Changing a minibinder for a MarR family regulator

The target was a DNA-binding MarR family transcriptional regulator from Pseudoxanthomonas.

Target sequence: MPLPPDTACTCFQLRRAARQASQLYDRALAAIGLSLNEYSILRRAQKGTRTLGELAEVCGMDRSTLTRNLRPLLARGLLREARGEDARQRLIQLTPKGERAIAQAIPLWQQAQAQMTALFGAGPMRRLNDDLDALHAALRPLREAA

Starting binder: GALEEYKRVFEQSLEAYIEIFKQNPNLSPENREAILRMFIESQAYVLPIYIKLEIEEKEEEEEQ

Here is the predicted structure of the unmutated complex.
Amino acid sequence: MPLPPDTACTCFQLRRAARQASQLYDRALAAIGLSLNEYSILRRAQKGTRTLGELAEVCGMDRSTLTRNLRPLLARGLLREARGEDARQRLIQLTPKGERAIAQAIPLWQQAQAQMTALFGAGPMRRLNDDLDALHAALRPLREAA
Amino acid sequence: GALEEYKRVFEQSLEAYIEIFKQNPNLSPENREAILRMFIESQAYVLPIYIKLEIEEKEEEEEQ
Repeated sequence: MPLPPDTACTCFQLRRAARQASQLYDRALAAIGLSLNEYSILRRAQKGTRTLGELAEVCGMDRSTLTRNLRPLLARGLLREARGEDARQRLIQLTPKGERAIAQAIPLWQQAQAQMTALFGAGPMRRLNDDLDALHAALRPLREAA
Repeated sequence: GALEEYKRVFEQSLEAYIEIFKQNPNLSPENREAILRMFIESQAYVLPIYIKLEIEEKEEEEEQ
């Protein structure tokens, strides 16, 4: 029996595309000493103070991965920890130094986005992002069942 | 200060976008407009941040 075409595997396609895109964004952000993951964490922290668990969820990372990525951001003073209403709860907050890092990063991140848009097209980029958002939403029951 | 940093960020970003257009001379008008909007929007977003930082830096210098 013939195997299904390899391009039919959505997971493979997502992983390959993410790897290629990440290389472009990481290269751009390296100019200010940030990785794409670090930039993503800072932008989510910019939206408001969050618990460690909430930040992991919005970043799409498991707890251990987030903790590992937070360490250099905390050490550089871009983020800080604070206590929540329950003193056992850790909150992550953006600092003024972190806000400055975001301001330096946004044009670099957008430059990578513009390069992809020049190659792929604005319309296809919008459709891709819309489909990825829909997929994320559609998979919600699997995240809750886990 | 922070505004001098913003000038450098702006100039570096502008040069990068000029290079994108040079490397992609056959972009459709739609794609050219989208890329230009990305540049403008990113700069419009960060400028207020740099203004706030400049004010804070001057206040700190006056308190020193």

Nothing was tested at the bench, so all structures and effects on binding are a model's predictions.

Trial 1. The binder changes I20M/Y45W were strongly disfavored against the starting design, our first baseline. M20 kept isoleucine's contacts with target A114 and Q115, while W45 reached beyond target I106 to W109 and Q110. Binder N24, however, left target A118. Touching more of the target had not made a better design.

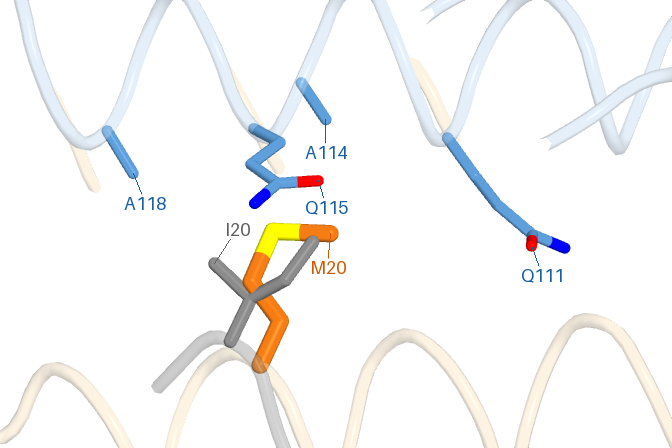
Binder change I20M beside target Q111, A114, Q115 and A118, with the old side chain gray, the new one orange and target residues blue. In every panel, a dashed line is a polar contact in that particular model; the description keeps to bonds found in a majority of the models.

Trial 2. With A2E/N31V, the modelled interface deteriorated sharply. E2 gained a salt bridge to target R100, but binder E5 lost its own, suggesting that one partner had merely replaced another. V31 lay against target T117 and G121, but its nonpolar side chain could not reproduce asparagine's hydrogen bond to the backbone of target A122.

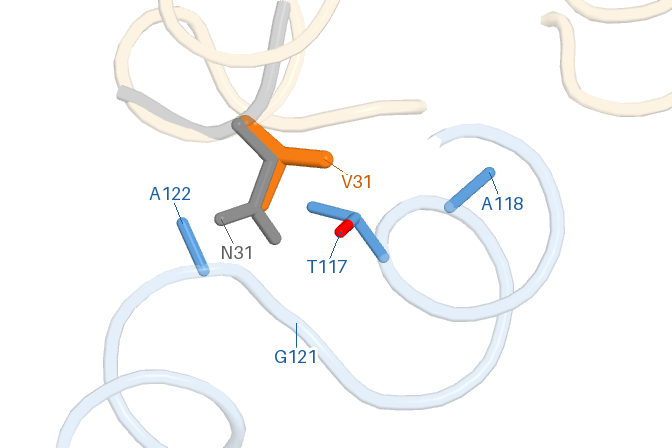
N31V with target T117, A118, G121 and A122.

Trial 3. The calculation heavily disfavored L27A/K52T. In the binder's loop, alanine no longer reached target A118 as leucine had. On the second helix, short, neutral threonine gave up lysine's salt bridge to target E99. Either loss could have been responsible.

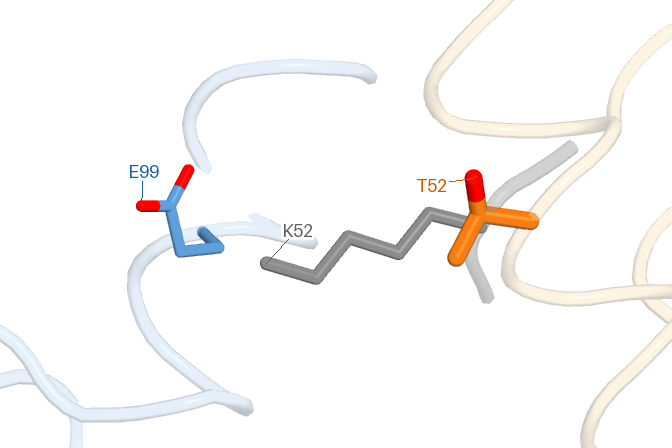
K52T with target E99.

Trial 4. Y45F/K52I made the modelled interface deteriorate badly. F45 rested on target I106 just as tyrosine had, whereas I52 made no lasting contact. The missing salt bridge to target E99 was the likelier cause, though binder M38 also slipped away from target Q110.

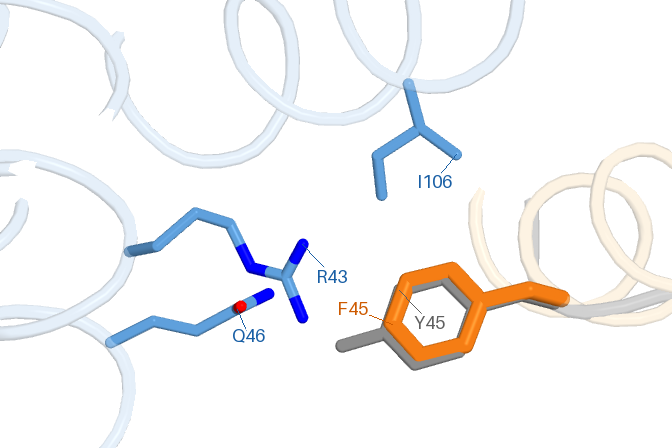
Y45F with target R43, Q46 and I106.

Trial 5. Y45E/L53Y was favored by the calculation and became the baseline. E45 stayed against target I106 and added a salt bridge to target R43, which neutral tyrosine could not form. Where L53 had touched only target R100, Y53 also covered P96 and E99, hydrogen bonding to the backbone of the former and to the latter. Both changes plausibly helped.

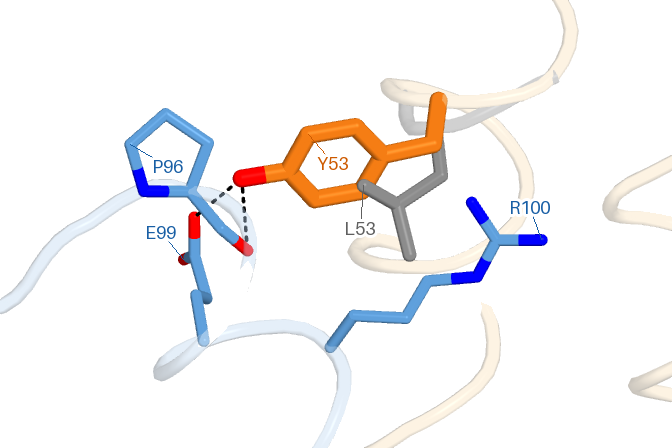
L53Y with target P96, E99 and R100.

Trial 6. For I35Y/K52R, the modelled interface deteriorated greatly. R52 preserved the salt bridge to target E99. Y35 kept isoleucine's contacts with target A114 and T117 but lost A118, and binder Y17, on the first helix, lost its hold on target Q110, Q111 and A114. The bulky new ring may have crowded it out.

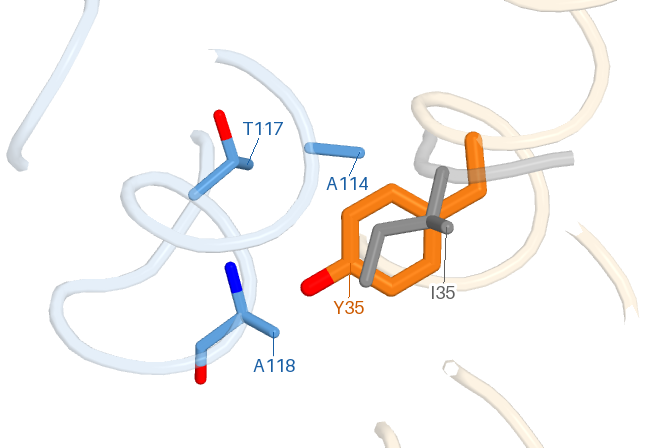
I35Y with target A114, T117 and A118.

Trial 7. E5Q/L27I was disfavored. I27 still touched target A118, although binder N24 no longer did. Glutamate at position 5 had paired with target R100 and hydrogen bonded to target Q104, but neutral Q5 only grazed Q104. Binder E57 also lost its bridge to R100, so that arginine lost both acidic partners, a likely cost.

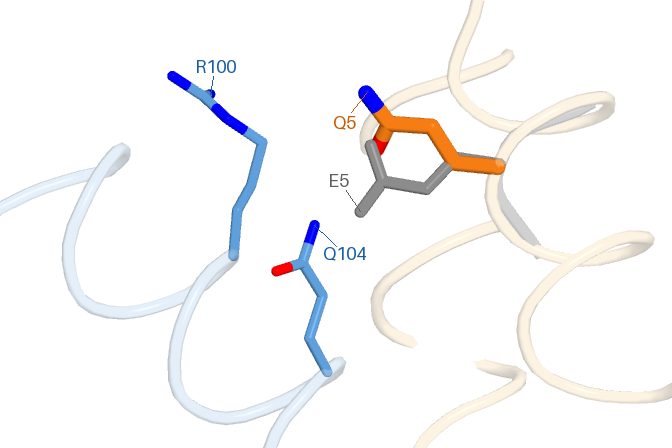
E5Q with target R100 and Q104.

Trial 8. L27Y/K52Y was disfavored by a wide margin. Neither tyrosine settled on the target, so the loop's leucine contact with target A118 and the lysine's bridge to target E99 both disappeared. Larger side chains had replaced these contacts no better than the smaller ones of trial 3.

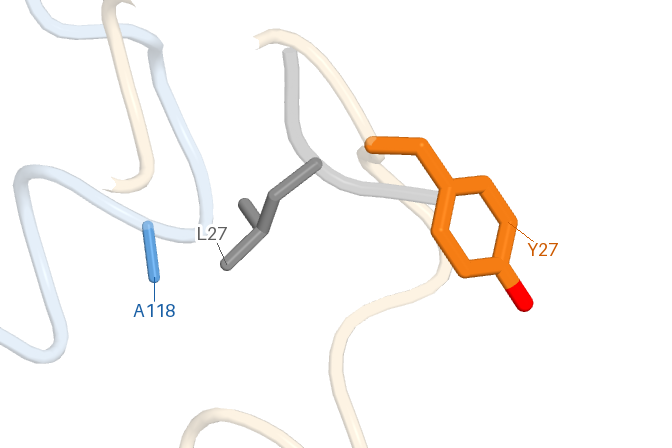
L27Y with target A118.

Trial 9. M38Q/I49M left the modelled interface about level, and the baseline stayed. M38 had spanned target Q110, Q113, A114 and T117; glutamine kept the Q110 contact and hydrogen bonded to T117. M49 retained target A103 but let go of E99, while binder Y53 shifted from target P96 toward A103. New polar contacts may have offset lost packing.

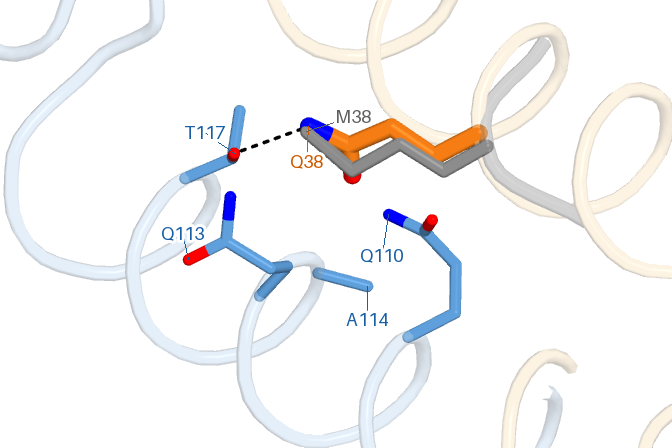
M38Q with target Q110, Q113, A114 and T117.

Trial 10. The calculation strongly disfavored A16M/K52Y. M16 touched target Q111, as alanine already had. Y52 again offered no replacement for the bridge to target E99. Nearby, binder Y53 lost its packing against target P96 and E99, and binder E57 parted from target R100, suggesting that this end of the second helix had loosened.

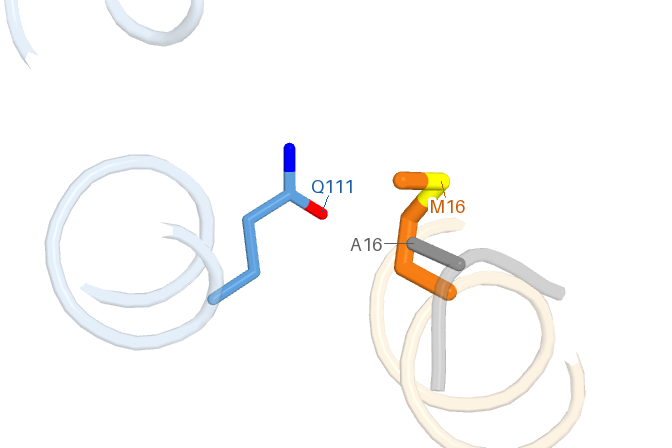
A16M with target Q111.

Trial 11. A large deterioration of the modelled interface followed E45I/Y50H. H50 kept tyrosine's contact with target A103. Isoleucine at 45, however, gave up the salt bridge to target R43 and only brushed target I106. This fitted a role for the negative charge, although the smaller, more polar ring at 50 may also have hurt.

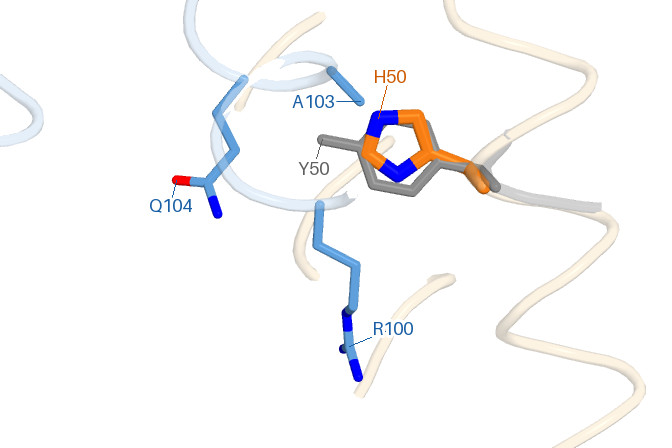
Y50H with target R100, A103 and Q104.

Trial 12. S42V/Y50D was heavily disfavored, and the binder could not be placed reliably. In the baseline, S42 had rested on target Q110 and Y50 on target A103. A branched side chain might have crowded the first site, or a charge might have been poorly tolerated at the second, but there were no dependable contacts to judge by.

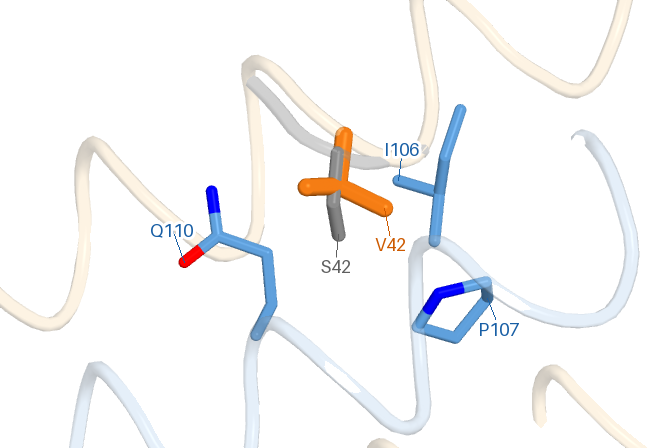
S42V with target I106, P107 and Q110.

Trial 13. Under Y17V/I35V, the modelled interface deteriorated. Y17 had hydrogen bonded to the backbone of target Q110 and lain against target Q111 and A114, and valine kept none of this. V35 left target T117 and only skimmed A114 and A118. Both replacements were probably too short to fill the space.

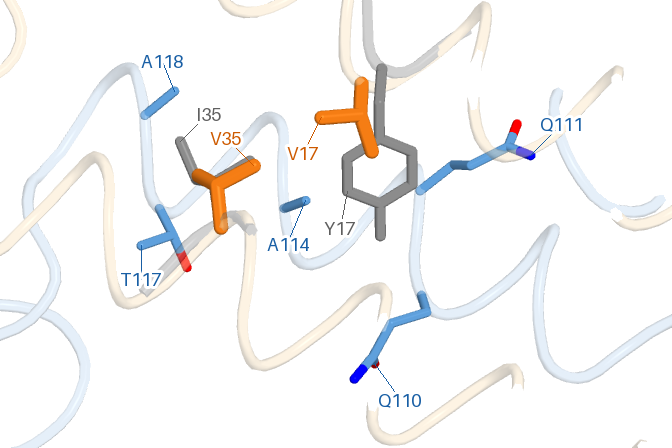
Y17V/I35V with target Q110, Q111, A114, T117 and A118.

Trial 14. E5Q/Y17W was strongly disfavored by the calculation. Tryptophan covered target Q110, Q111 and A114, but lacked tyrosine's hydrogen bond to the Q110 backbone. As in trial 7, Q5 came with the loss of both salt bridges to target R100, so the larger ring could not be blamed alone.

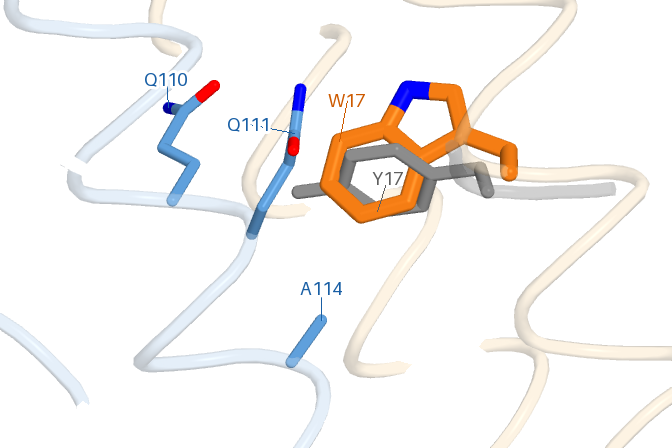
Y17W with target Q110, Q111 and A114.

Trial 15. The calculation disfavored S13R/A34G by a large margin and gave no trustworthy arrangement of the complex. Binder S13 had only grazed target P107, and binder A34 target T117 and A122, so those contacts explained little. Arginine may have been too large, or flexible glycine may have weakened the second helix.

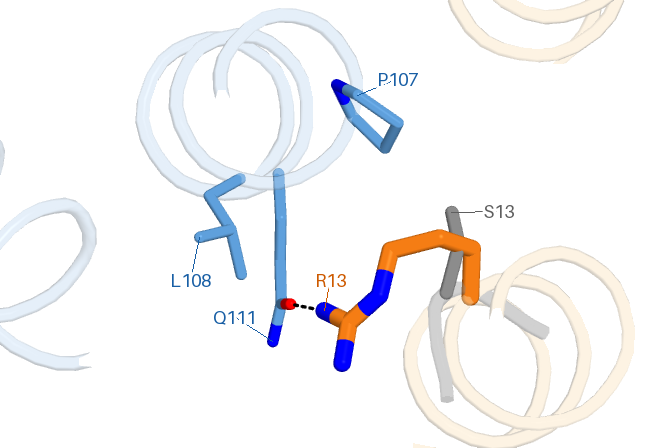
S13R with target P107, L108 and Q111.

Trial 16. S13P/I35V brought a severe deterioration of the modelled interface. P13 sat closer against target P107 than serine had, and V35 kept target T117 and A118 while losing A114. These modest shifts hardly explained the outcome. Proline, which lacks the backbone hydrogen needed within a helix, may have strained the first helix.

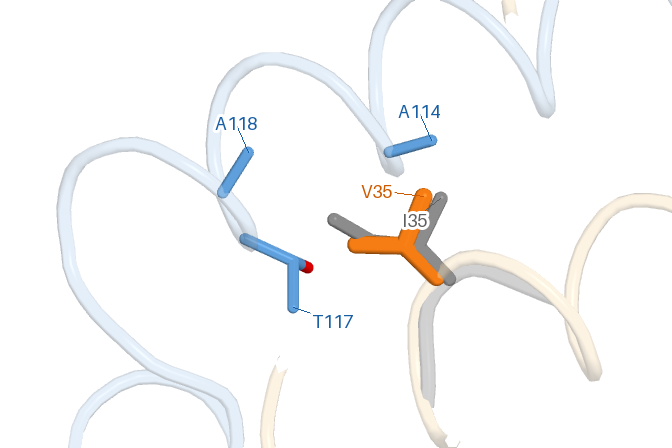
I35V with target A114, T117 and A118.

Trial 17. With N31S/Y53F, the modelled interface improved, and both changes were kept. S31 lost asparagine's contact with target G121 but preserved the hydrogen bond to the backbone of target A122, which binder E30 now touched too. F53 still covered target P96, E99 and R100 without tyrosine's hydrogen bonds. That suggested the ring mattered more than its hydroxyl, though neither change was tried alone.

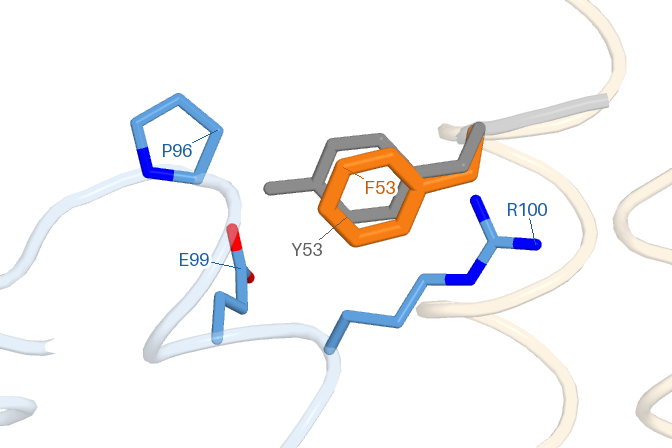
Y53F with target P96, E99 and R100.

The best design came from trial 17 and differed from the start by N31S/Y45E/L53F. The calculation favored it strongly over the starting design and predicted its interface with confidence.

Final binder: GALEEYKRVFEQSLEAYIEIFKQNPNLSPESREAILRMFIESQAEVLPIYIKFEIEEKEEEEEQ

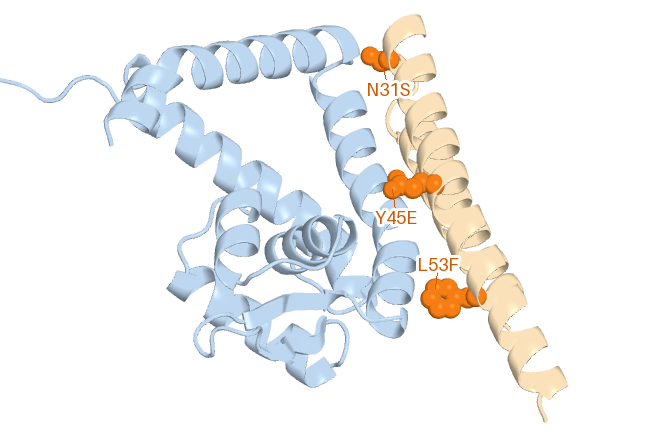
The final complex, with the target pale blue, the binder pale orange and side chains that differ from the start as orange spheres.

What did this target want? Because changes came in pairs, the lessons for single positions remained inferences. The predictions favored a snug core along the target helix from A103 to A118, supplied by nonpolar binder residues such as I20, L27, I35, V46 and I49 and the rings of Y17 and Y50. Y17 also gave a hydrogen bond to the target backbone, while position 38 appeared to accept methionine or glutamine.

Around that core, the predictions favored complementary charges: binder E5 and E57 against target R100, E45 against target R43, E30 against target R126, and K52 against target E99. They also favored an aromatic ring at binder position 53 and a small hydrogen bond donor at 31, facing the backbone of target A122.

The designs they disfavored had removed the charge at binder position 5, 45 or 52, replaced Y17 or Y50, or changed the size of the side chain at 27 or 35. Proline or glycine within the binder's helices also looked best avoided, as did added bulk at 13 and 42.